# A nanobody against a gammaproteobacterial integrase

A single tryptophan stands out among the residues at this site on an integrase from Gammaproteobacteria. It belongs to a helical face rich in leucine and glutamine, which adjoins strands carrying tyrosine and phenylalanine side chains. The binder was a 118-residue nanobody, numbered here sequentially along its chain and not by an antibody scheme. All structures and all verdicts on binding were computed predictions, not measurements.

Target sequence: MAVNLTETAIRALKAKKTSFYVWSNSSQRGTGRLGVKVQSSGSKIFYFRYYVEKGKKERFIQLGIWPEMKLATANELAKKYGAWLIEGKDPQAELERQQFAEQQRIQLHQSQGSLKH

Starting nanobody: QVQLQESGGGLVQAGGSLRLSCAASGTRGIISLWGWYRQAPGKEREFVATIYLVGLILYADSVKGRFTISRDNAKNTVYLQMNSLKPEDTAVYYCAVTLLSSPHRIYWGQGTQVTVSS

A model of the two together, with the target as the first chain:
């Protein structure tokens, strides 16, 4: 189901026996799509859905939980990940690379610190 | 199998401080979300703070300015610095994580008790 998501629309979503998604309208091809998963418990979770391998494989990234995360923040993250897709980058791989690079810098700093004396 | 171990809870007088830690082990992949939640007796579990892999940090309104979430990715550990504690902060505090590779599952710790006396 594709709709214009608003804070009011998200608040009005009612849980069903099984979880379901409500997807936002997308303005650009290949930029992924923001959605809200409504769990049977009533929890509402923002997800970013996109495709890899020329549309053959679906991927999801959890963005955050409503209402702790507001729609504006979820949209901001979705735009960032969509920009990576436009650049030909897989958002999941990009996040993993950034984490690995940060971890390497911390380990190098700790090693250099131990040599100070 | 992901395992989460909270520590740092205890009894403290109002106005005092505590620092909670949550260490993750058995992870296969990058943690994309660290969260702190709390549950007081007779109440539902409530959001306290989250920190995301991309650096975004969110706080519940009731703790803004008093609590600070931080992480050490090399140690797979998240922290919650709690200052200016109030009796209403008394609760069991739970750590929660989401893995980037398993986005539909949330892993929870066993919790650590925080008691703030007046």
């Amino acid at each position: 189901m594709a709709v214009n998501l608003t804070e009011t629309a998200i608040r009005a979503l009612k849980a069903k026996k099984t979880s379901f998604y409500v997807w936002s309208n997308s303005s650009q091809r290949g930029t992924g799509r923001l959605g809200v998963k409504v769990q049977s418990s009533g929890s509402k979770i923002f997800y970013f859905r996109y495709y890899v391998e020329k549309g053959k494989k679906e991927r999801f990234i959890q963005l955050g939980i409503w209402p702790e995360m507001k729609l504006a923040t979820a949209n901001e993250l979705a735009k960032k990940y969509g920009a990576w897709l436009i650049e030909g980058k897989d958002p999941q791989a990009e996040l993993e690379r950034q984490q690995f690079a940060e971890q390497q810098r911390i380990q190098l700093h700790q090693s250099q610190g131990s040599l100070k004396h | 199998q992901v395992q989460l171990q909270e520590s740092g809870g205890g009894l403290v007088q109002a106005g005092g401080s505590l620092r909670l830690s949550c260490a993750a082990s058995g992870t296969r992949g990058i943690i994309s979300l660290w969260g702190w939640y709390r549950q007081a007796p007779g109440k539902e579990r409530e959001f306290v703070a989250t920190i995301y892999l991309v650096g975004l940090i969110l706080y519940a309104d009731s703790v803004k300015g008093r609590f600070t979430i931080s992480r050490d990715n090399a140690k797979n550990t998240v922290y919650l610095q709690m200052n200016s504690l109030k009796p209403e902060d008394t609760a069991v505090y739970y750590c929660a994580v989401t893995l980037l590779s398993s986005p539909h599952r949330i892993y929870w710790g066993q919790g650590t008790q925080v008691t703030v006396s007046s």

In the starting model, the nanobody's CDR3 spanned the strands and a helix, chiefly through Leu100, Pro103 and His104. In CDR2, Tyr52 and Leu58 lay against the target's loop residue Met69, while Leu53 and CDR1's Ile30 rested on the helical face. Each variant carried one mutation and was compared with the template, meaning the best design up to that point.

## CDR3 and CDR2 against the strands, helix and loop

H104S, in CDR3, ranked worse than the starting design. The histidine ring had rested against the target's Tyr47 and Phe60, and with serine in its place the model could not position the nanobody with confidence. Serine is polar like histidine but has no ring, so the loss of a flat surface against these aromatics was a plausible cause.

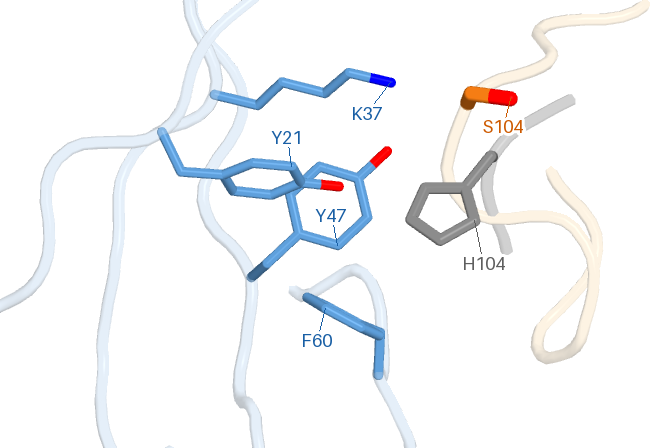
H104S is shown near the target's Tyr21, Lys37, Tyr47 and Phe60, with the old side chain in gray, the new one in orange and target residues in blue. Each close-up shows one of several predicted models, with close polar atoms joined by dashes; the description keeps to bonds found in a majority of the models.

L100P, also in CDR3, was less likely to bind, by the model. Leu100 had bridged the target's strand residue Ile61 and the helix residues Gln92, Leu95 and Glu96. The variant had no reliable docked arrangement. Proline reaches less far than leucine and restricts the backbone, and either property could have disturbed that bridge.

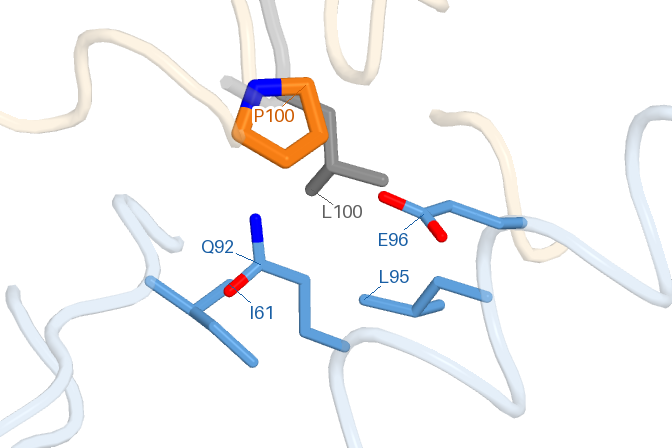
L100P is shown with the target's Ile61, Gln92, Leu95 and Glu96.

The CDR2 mutation L58R ranked worse. Leucine had made a nonpolar contact with the target's Met69, whereas the arginine variant's placement was uncertain. A long, charged side chain probably made a poor partner for methionine, even with the target's acidic Glu68 nearby.

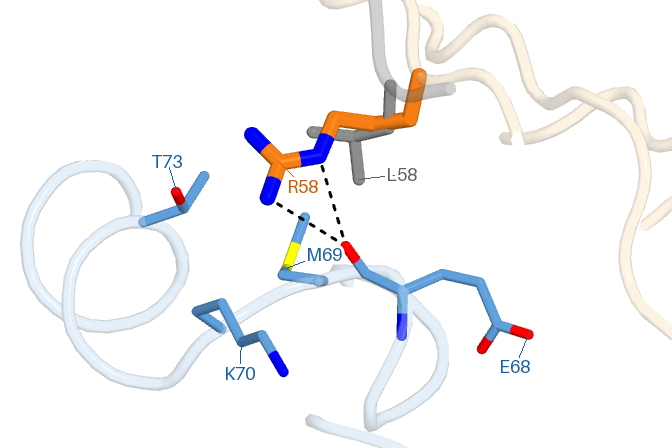
L58R is shown beside the target's Glu68, Met69, Lys70 and Thr73.

## The helical face and Gln62

V54L, in CDR2, ranked better and became the template. Valine had only grazed the target's Leu77, Lys80, Tyr81 and Leu95. Leucine, longer by one carbon, settled against Lys80 and Leu95. Lysine has a hydrocarbon stem beneath its charged tip, so both could offer nonpolar surface, and the extra reach probably explained the gain. It came despite the nanobody's Leu53 losing contact with the target's Gln99, and its His104 with the target's Tyr47.

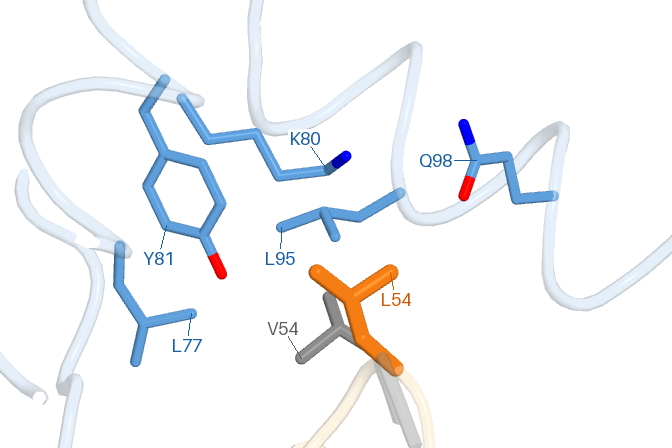
V54L is shown among the target's Leu77, Lys80, Tyr81, Leu95 and Gln98.

With L33N in CDR1, the nanobody was more likely to bind, by the model, and this mutation was carried forward alongside V54L. Leu33 had made only glancing contact with the target's Gln62 and Ile65, whereas asparagine formed a hydrogen bond to Gln62. An amide can both donate and accept hydrogen bonds, which apparently suited this polar strand residue better than a loosely placed hydrocarbon did.

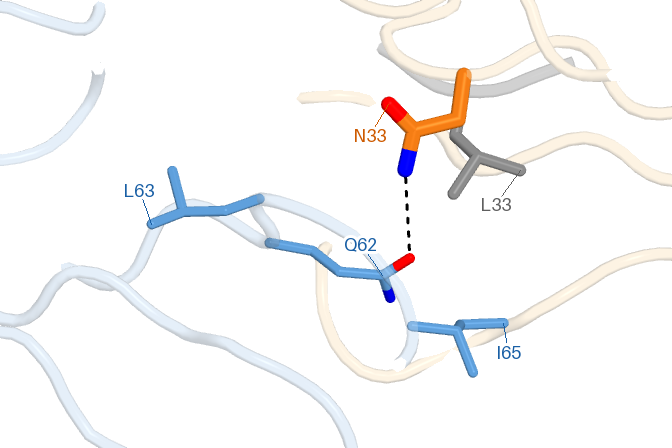
L33N is shown next to the target's Gln62, Leu63 and Ile65.

## CDR3 and the helix-facing part of CDR2

L100Y ranked far worse than the V54L/L33N template. Leucine had still been seated among the target's Ile61, Gln92, Leu95 and Glu96, but tyrosine left the model without a dependable complex. Its large, rigid ring may not have fitted the space between strand and helix.

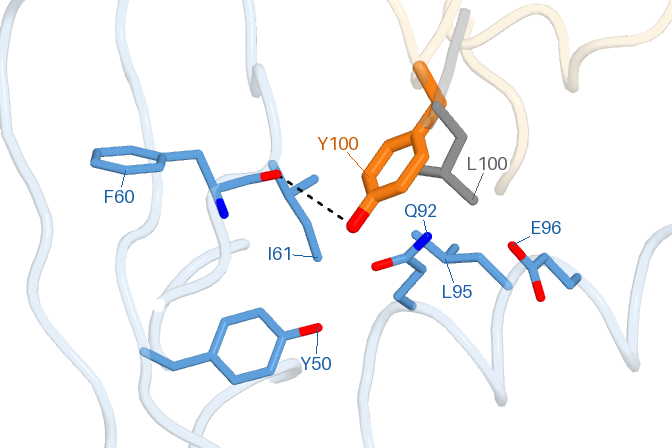
L100Y is shown with the target's Tyr50, Phe60, Ile61, Gln92, Leu95 and Glu96.

L54I made binding far less likely, by the model. Isoleucine lay against the target's Leu77 and gave up the contacts that leucine had made with Lys80 and Leu95. The two side chains are isomers, so the difference pointed to shape. Like the original valine, isoleucine branches next to the backbone, which may have directed its bulk away from the surface that leucine reached.

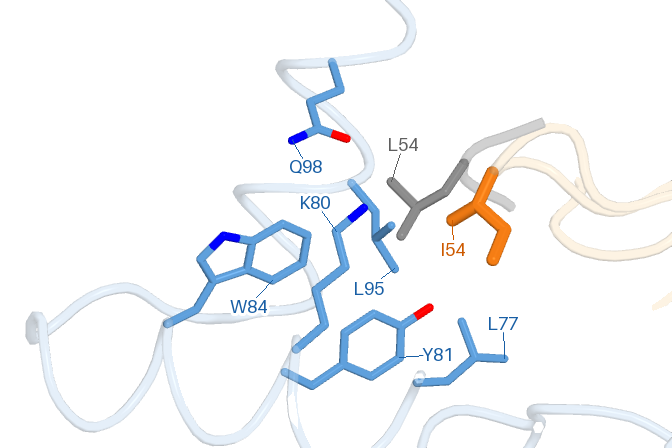
L54I is shown among the target's Leu77, Lys80, Tyr81, Trp84, Leu95 and Gln98.

The CDR3 variant P103D ranked far worse. Proline had leaned on the target's Phe60 while its backbone made hydrogen bonds to the target's Tyr47 and Gln62. Aspartate kept no consistent contact with the target. Other nanobody residues lost interactions too: Asn33 its hydrogen bond to Gln62, Leu100 its contact with Ile61, and His104 a hydrogen bond to Tyr21 that was present in this template. The spread of these losses suggested that proline's rigidity had held the loop in shape, although placing a charge beside Phe60 could also have contributed.

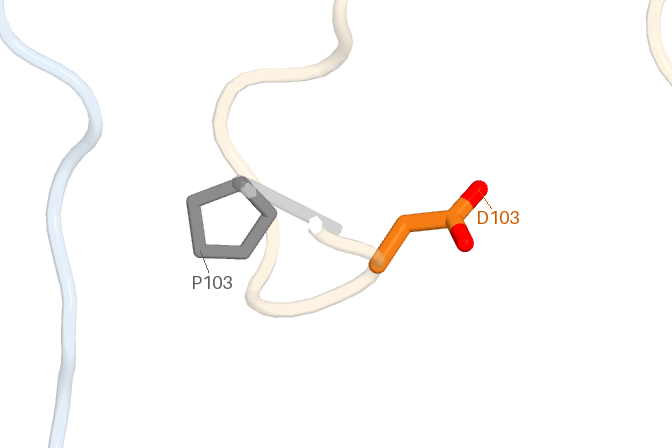
P103D is shown with the old binder laid onto the new pose, where no target residue was close enough to be drawn.

By the model, L100Q was far less likely to bind. Leucine's contacts with the target's Ile61, Gln92, Leu95 and Glu96 gave way to a complex too uncertain to interpret. Although two of those neighbours are polar, a polar side chain did not suit the position. Leucine had probably been using their hydrocarbon stems together with the nonpolar Ile61 and Leu95.

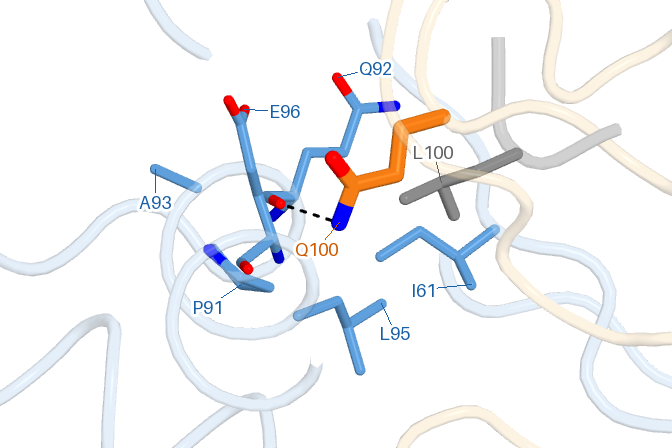
L100Q is shown with the target's Ile61, Pro91, Gln92, Ala93, Leu95 and Glu96.

L100V ranked far worse as well, and again no trustworthy placement emerged. Valine is nonpolar, but was probably too short to span the target's Ile61 and the helix as leucine had. Taken with proline, tyrosine and glutamine, this suggested that the position depended on leucine's size and shape as well as its hydrophobicity.

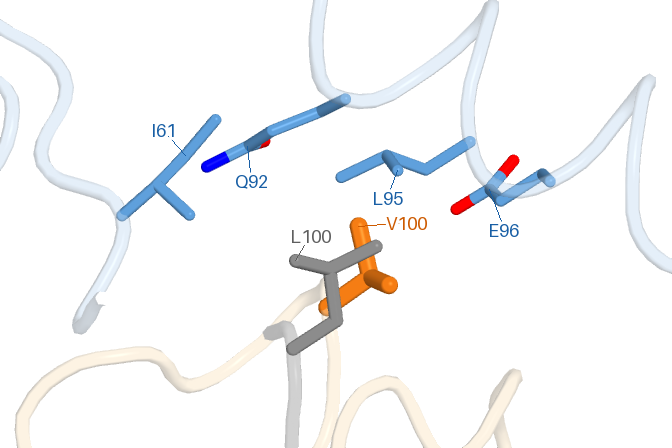
L100V is shown with the target's Ile61, Gln92, Leu95 and Glu96.

At the next CDR3 position, S101Q ranked about level with the template and was not kept. Serine had scarcely reached the target's Gln92, while the longer glutamine formed a hydrogen bond to the target's Glu96. The backbone of the nanobody's Ala74 also gained one to the target's Gln103. These bonds brought no evident benefit, perhaps because exposed polar groups exchange water for one another at little net gain.

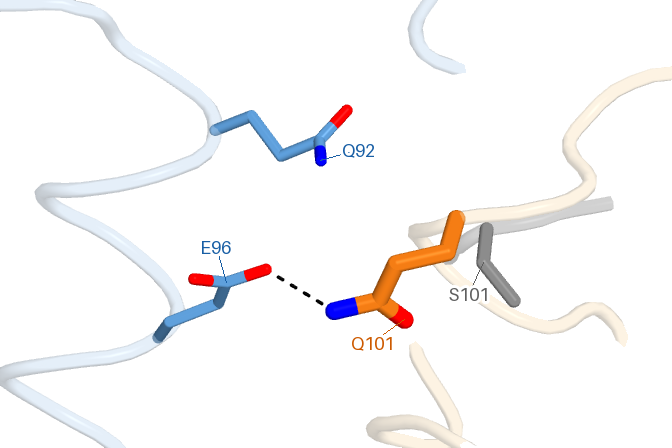
S101Q is shown beside the target's Gln92 and Glu96.

H104A left the nanobody far less likely to bind, by the model. In this template, histidine hydrogen-bonded to the target's Tyr21 and lay against both Tyr47 and Phe60. Alanine merely brushed the target's Lys37 and Tyr47. As with serine, a small side chain seemed unable to cover the aromatic patch, though the mutation removed ring and hydrogen bond together and could not separate their contributions.

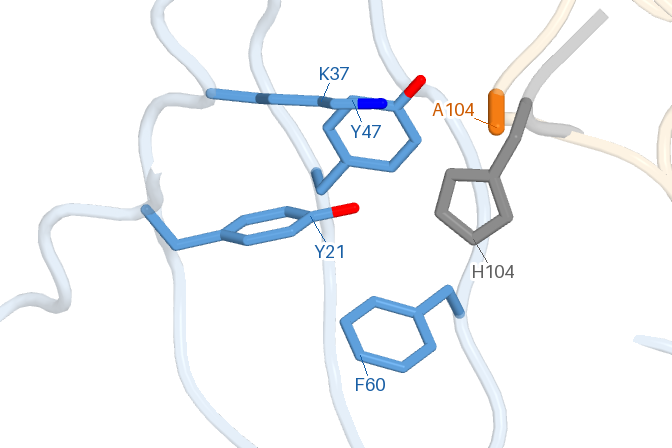
H104A is shown near the target's Tyr21, Lys37, Tyr47 and Phe60.

Back in CDR2, L54Q ranked far worse. Like isoleucine, glutamine rested on the target's Leu77 instead of Lys80 and Leu95. It had enough length, but its polar amide was probably a poor match for the surface leucine had covered. Reach and nonpolar character both appeared to matter here.

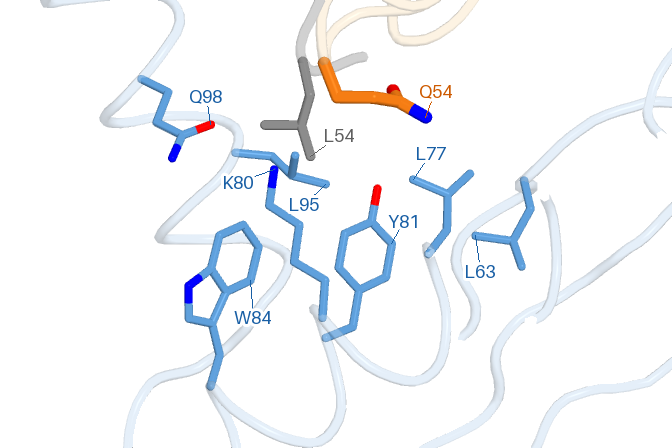
L54Q is shown among the target's Leu63, Leu77, Lys80, Tyr81, Trp84, Leu95 and Gln98.

## The aromatic patch and CDR2

H104Y was less likely to bind, by the model. Tyrosine preserved the ring contacts with the target's Tyr47 and Phe60 but lacked histidine's hydrogen bond to Tyr21. Elsewhere, the backbone of the nanobody's Ala74 gained a hydrogen bond to the target's Gln103. These changes did not clearly explain the decline. One possibility was that the added hydroxyl was crowded or had no good partner.

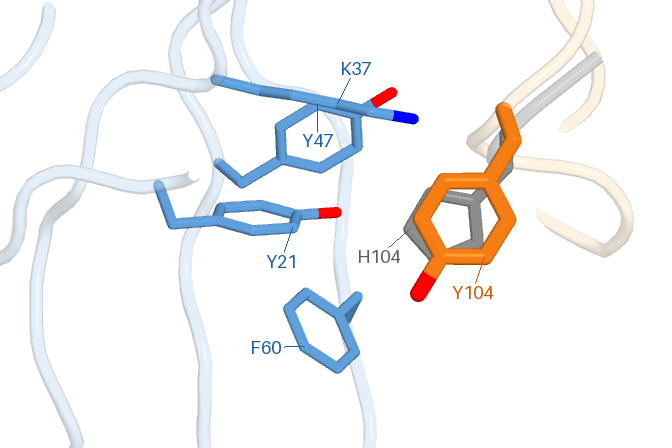
H104Y is shown near the target's Tyr21, Lys37, Tyr47 and Phe60.

L53F, in CDR2, ranked worse. Leucine had touched the target's Leu95, and phenylalanine kept that contact while also reaching Gln99. The contacts did not account for the result, since the larger side chain met more of the helix and still fared less well. The rigid ring may simply have fitted less comfortably.

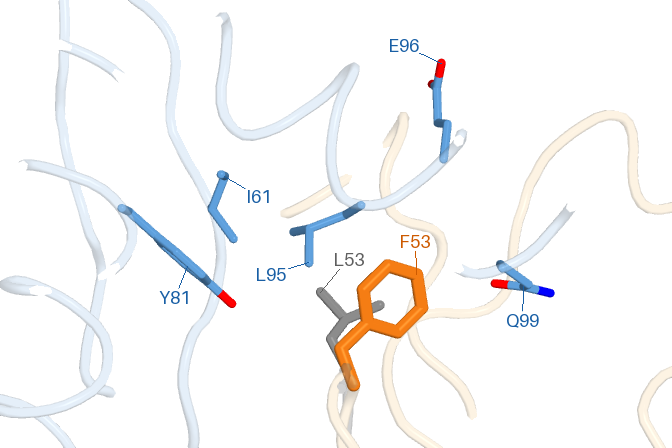
L53F is shown with the target's Ile61, Tyr81, Leu95, Glu96 and Gln99.

H104F ranked better and joined V54L/L33N in the template. Phenylalanine lay against the target's Tyr47 and Phe60, as histidine had, with no hydrogen bond to Tyr21. That bond was therefore dispensable, and its loss alone was unlikely to explain the tyrosine result. Across the variants at this position, the patch appeared to favor a nonpolar ring: serine and alanine offered too little surface, histidine was more polar, and tyrosine differed from phenylalanine only by a hydroxyl that seemed unwelcome.

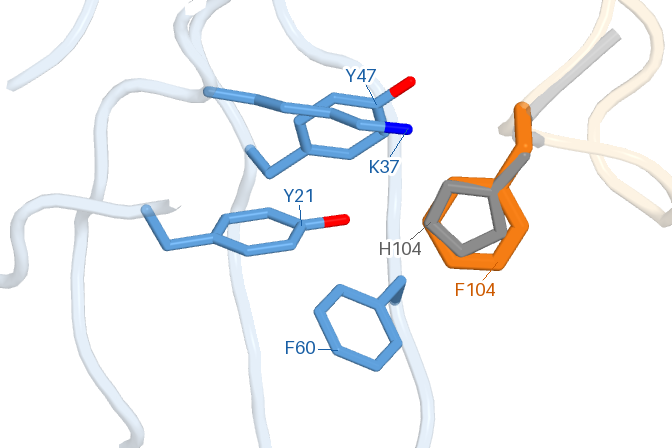
H104F is shown near the target's Tyr21, Lys37, Tyr47 and Phe60.

The CDR2 mutation Y52S was far less likely to bind than the new template, by the model. Tyrosine had covered the target's Gly64 and Met69, and with serine the model found no convincing way to dock the nanobody. Glycine leaves the backbone open for a flat ring to lie on, and methionine also pairs well with aromatics. Serine retained a hydroxyl, so the missing ring was the likelier cause.

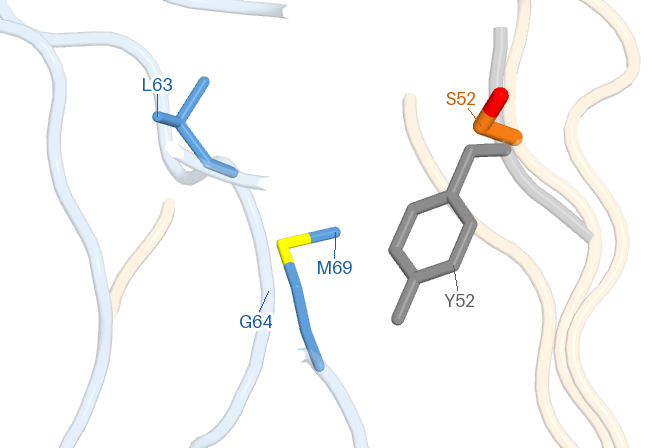
Y52S is shown near the target's Leu63, Gly64 and Met69, with the variant laid onto the earlier design's pose.

## The interface as a whole

The best design was L33N/V54L/H104F. It ranked far better than the starting nanobody, and its predicted interface was moderately confident. In that model, the nanobody's Leu54 touched the target's Trp84 as well as Lys80 and Leu95. The target's Gln62 made hydrogen bonds with the nanobody's Asn33, Thr98 and Pro103 backbone.

Final nanobody: QVQLQESGGGLVQAGGSLRLSCAASGTRGIISNWGWYRQAPGKEREFVATIYLLGLILYADSVKGRFTISRDNAKNTVYLQMNSLKPEDTAVYYCAVTLLSSPFRIYWGQGTQVTVSS

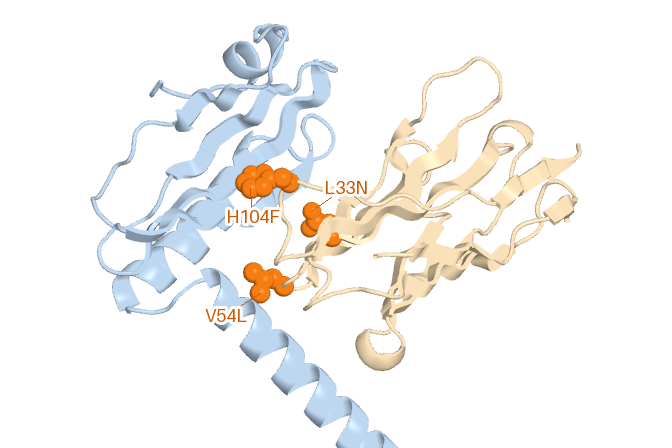
The whole final complex is shown with the target in pale blue, the binder in pale orange and the side chains that differ from the start as orange spheres.

The predictions favored closely fitted nonpolar side chains around a polar contact at the target's Gln62. In CDR3, they favored leucine at 100 between the target's Ile61 and Leu95, proline at 103 with its backbone bonded to the strands, and phenylalanine at 104 against the target's Tyr47 and Phe60. In CDR2, they favored tyrosine at 52 over the target's Gly64 and Met69, leucines at 53 and 54 against the helices, and leucine at 58 on Met69. In CDR1, asparagine at 33 was the preferred partner for Gln62.

The predictions disfavored small side chains in place of the rings at 52 and 104, a charge at 58 or 103, a bulkier ring at 53 and tyrosine at 104. Leucines 54 and 100 tolerated none of the replacements tried, even the closely related isoleucine at 54 and valine at 100. An extra hydrogen bond from position 101 made no appreciable difference, so the model favored preserving shape and nonpolar fit over simply adding contacts.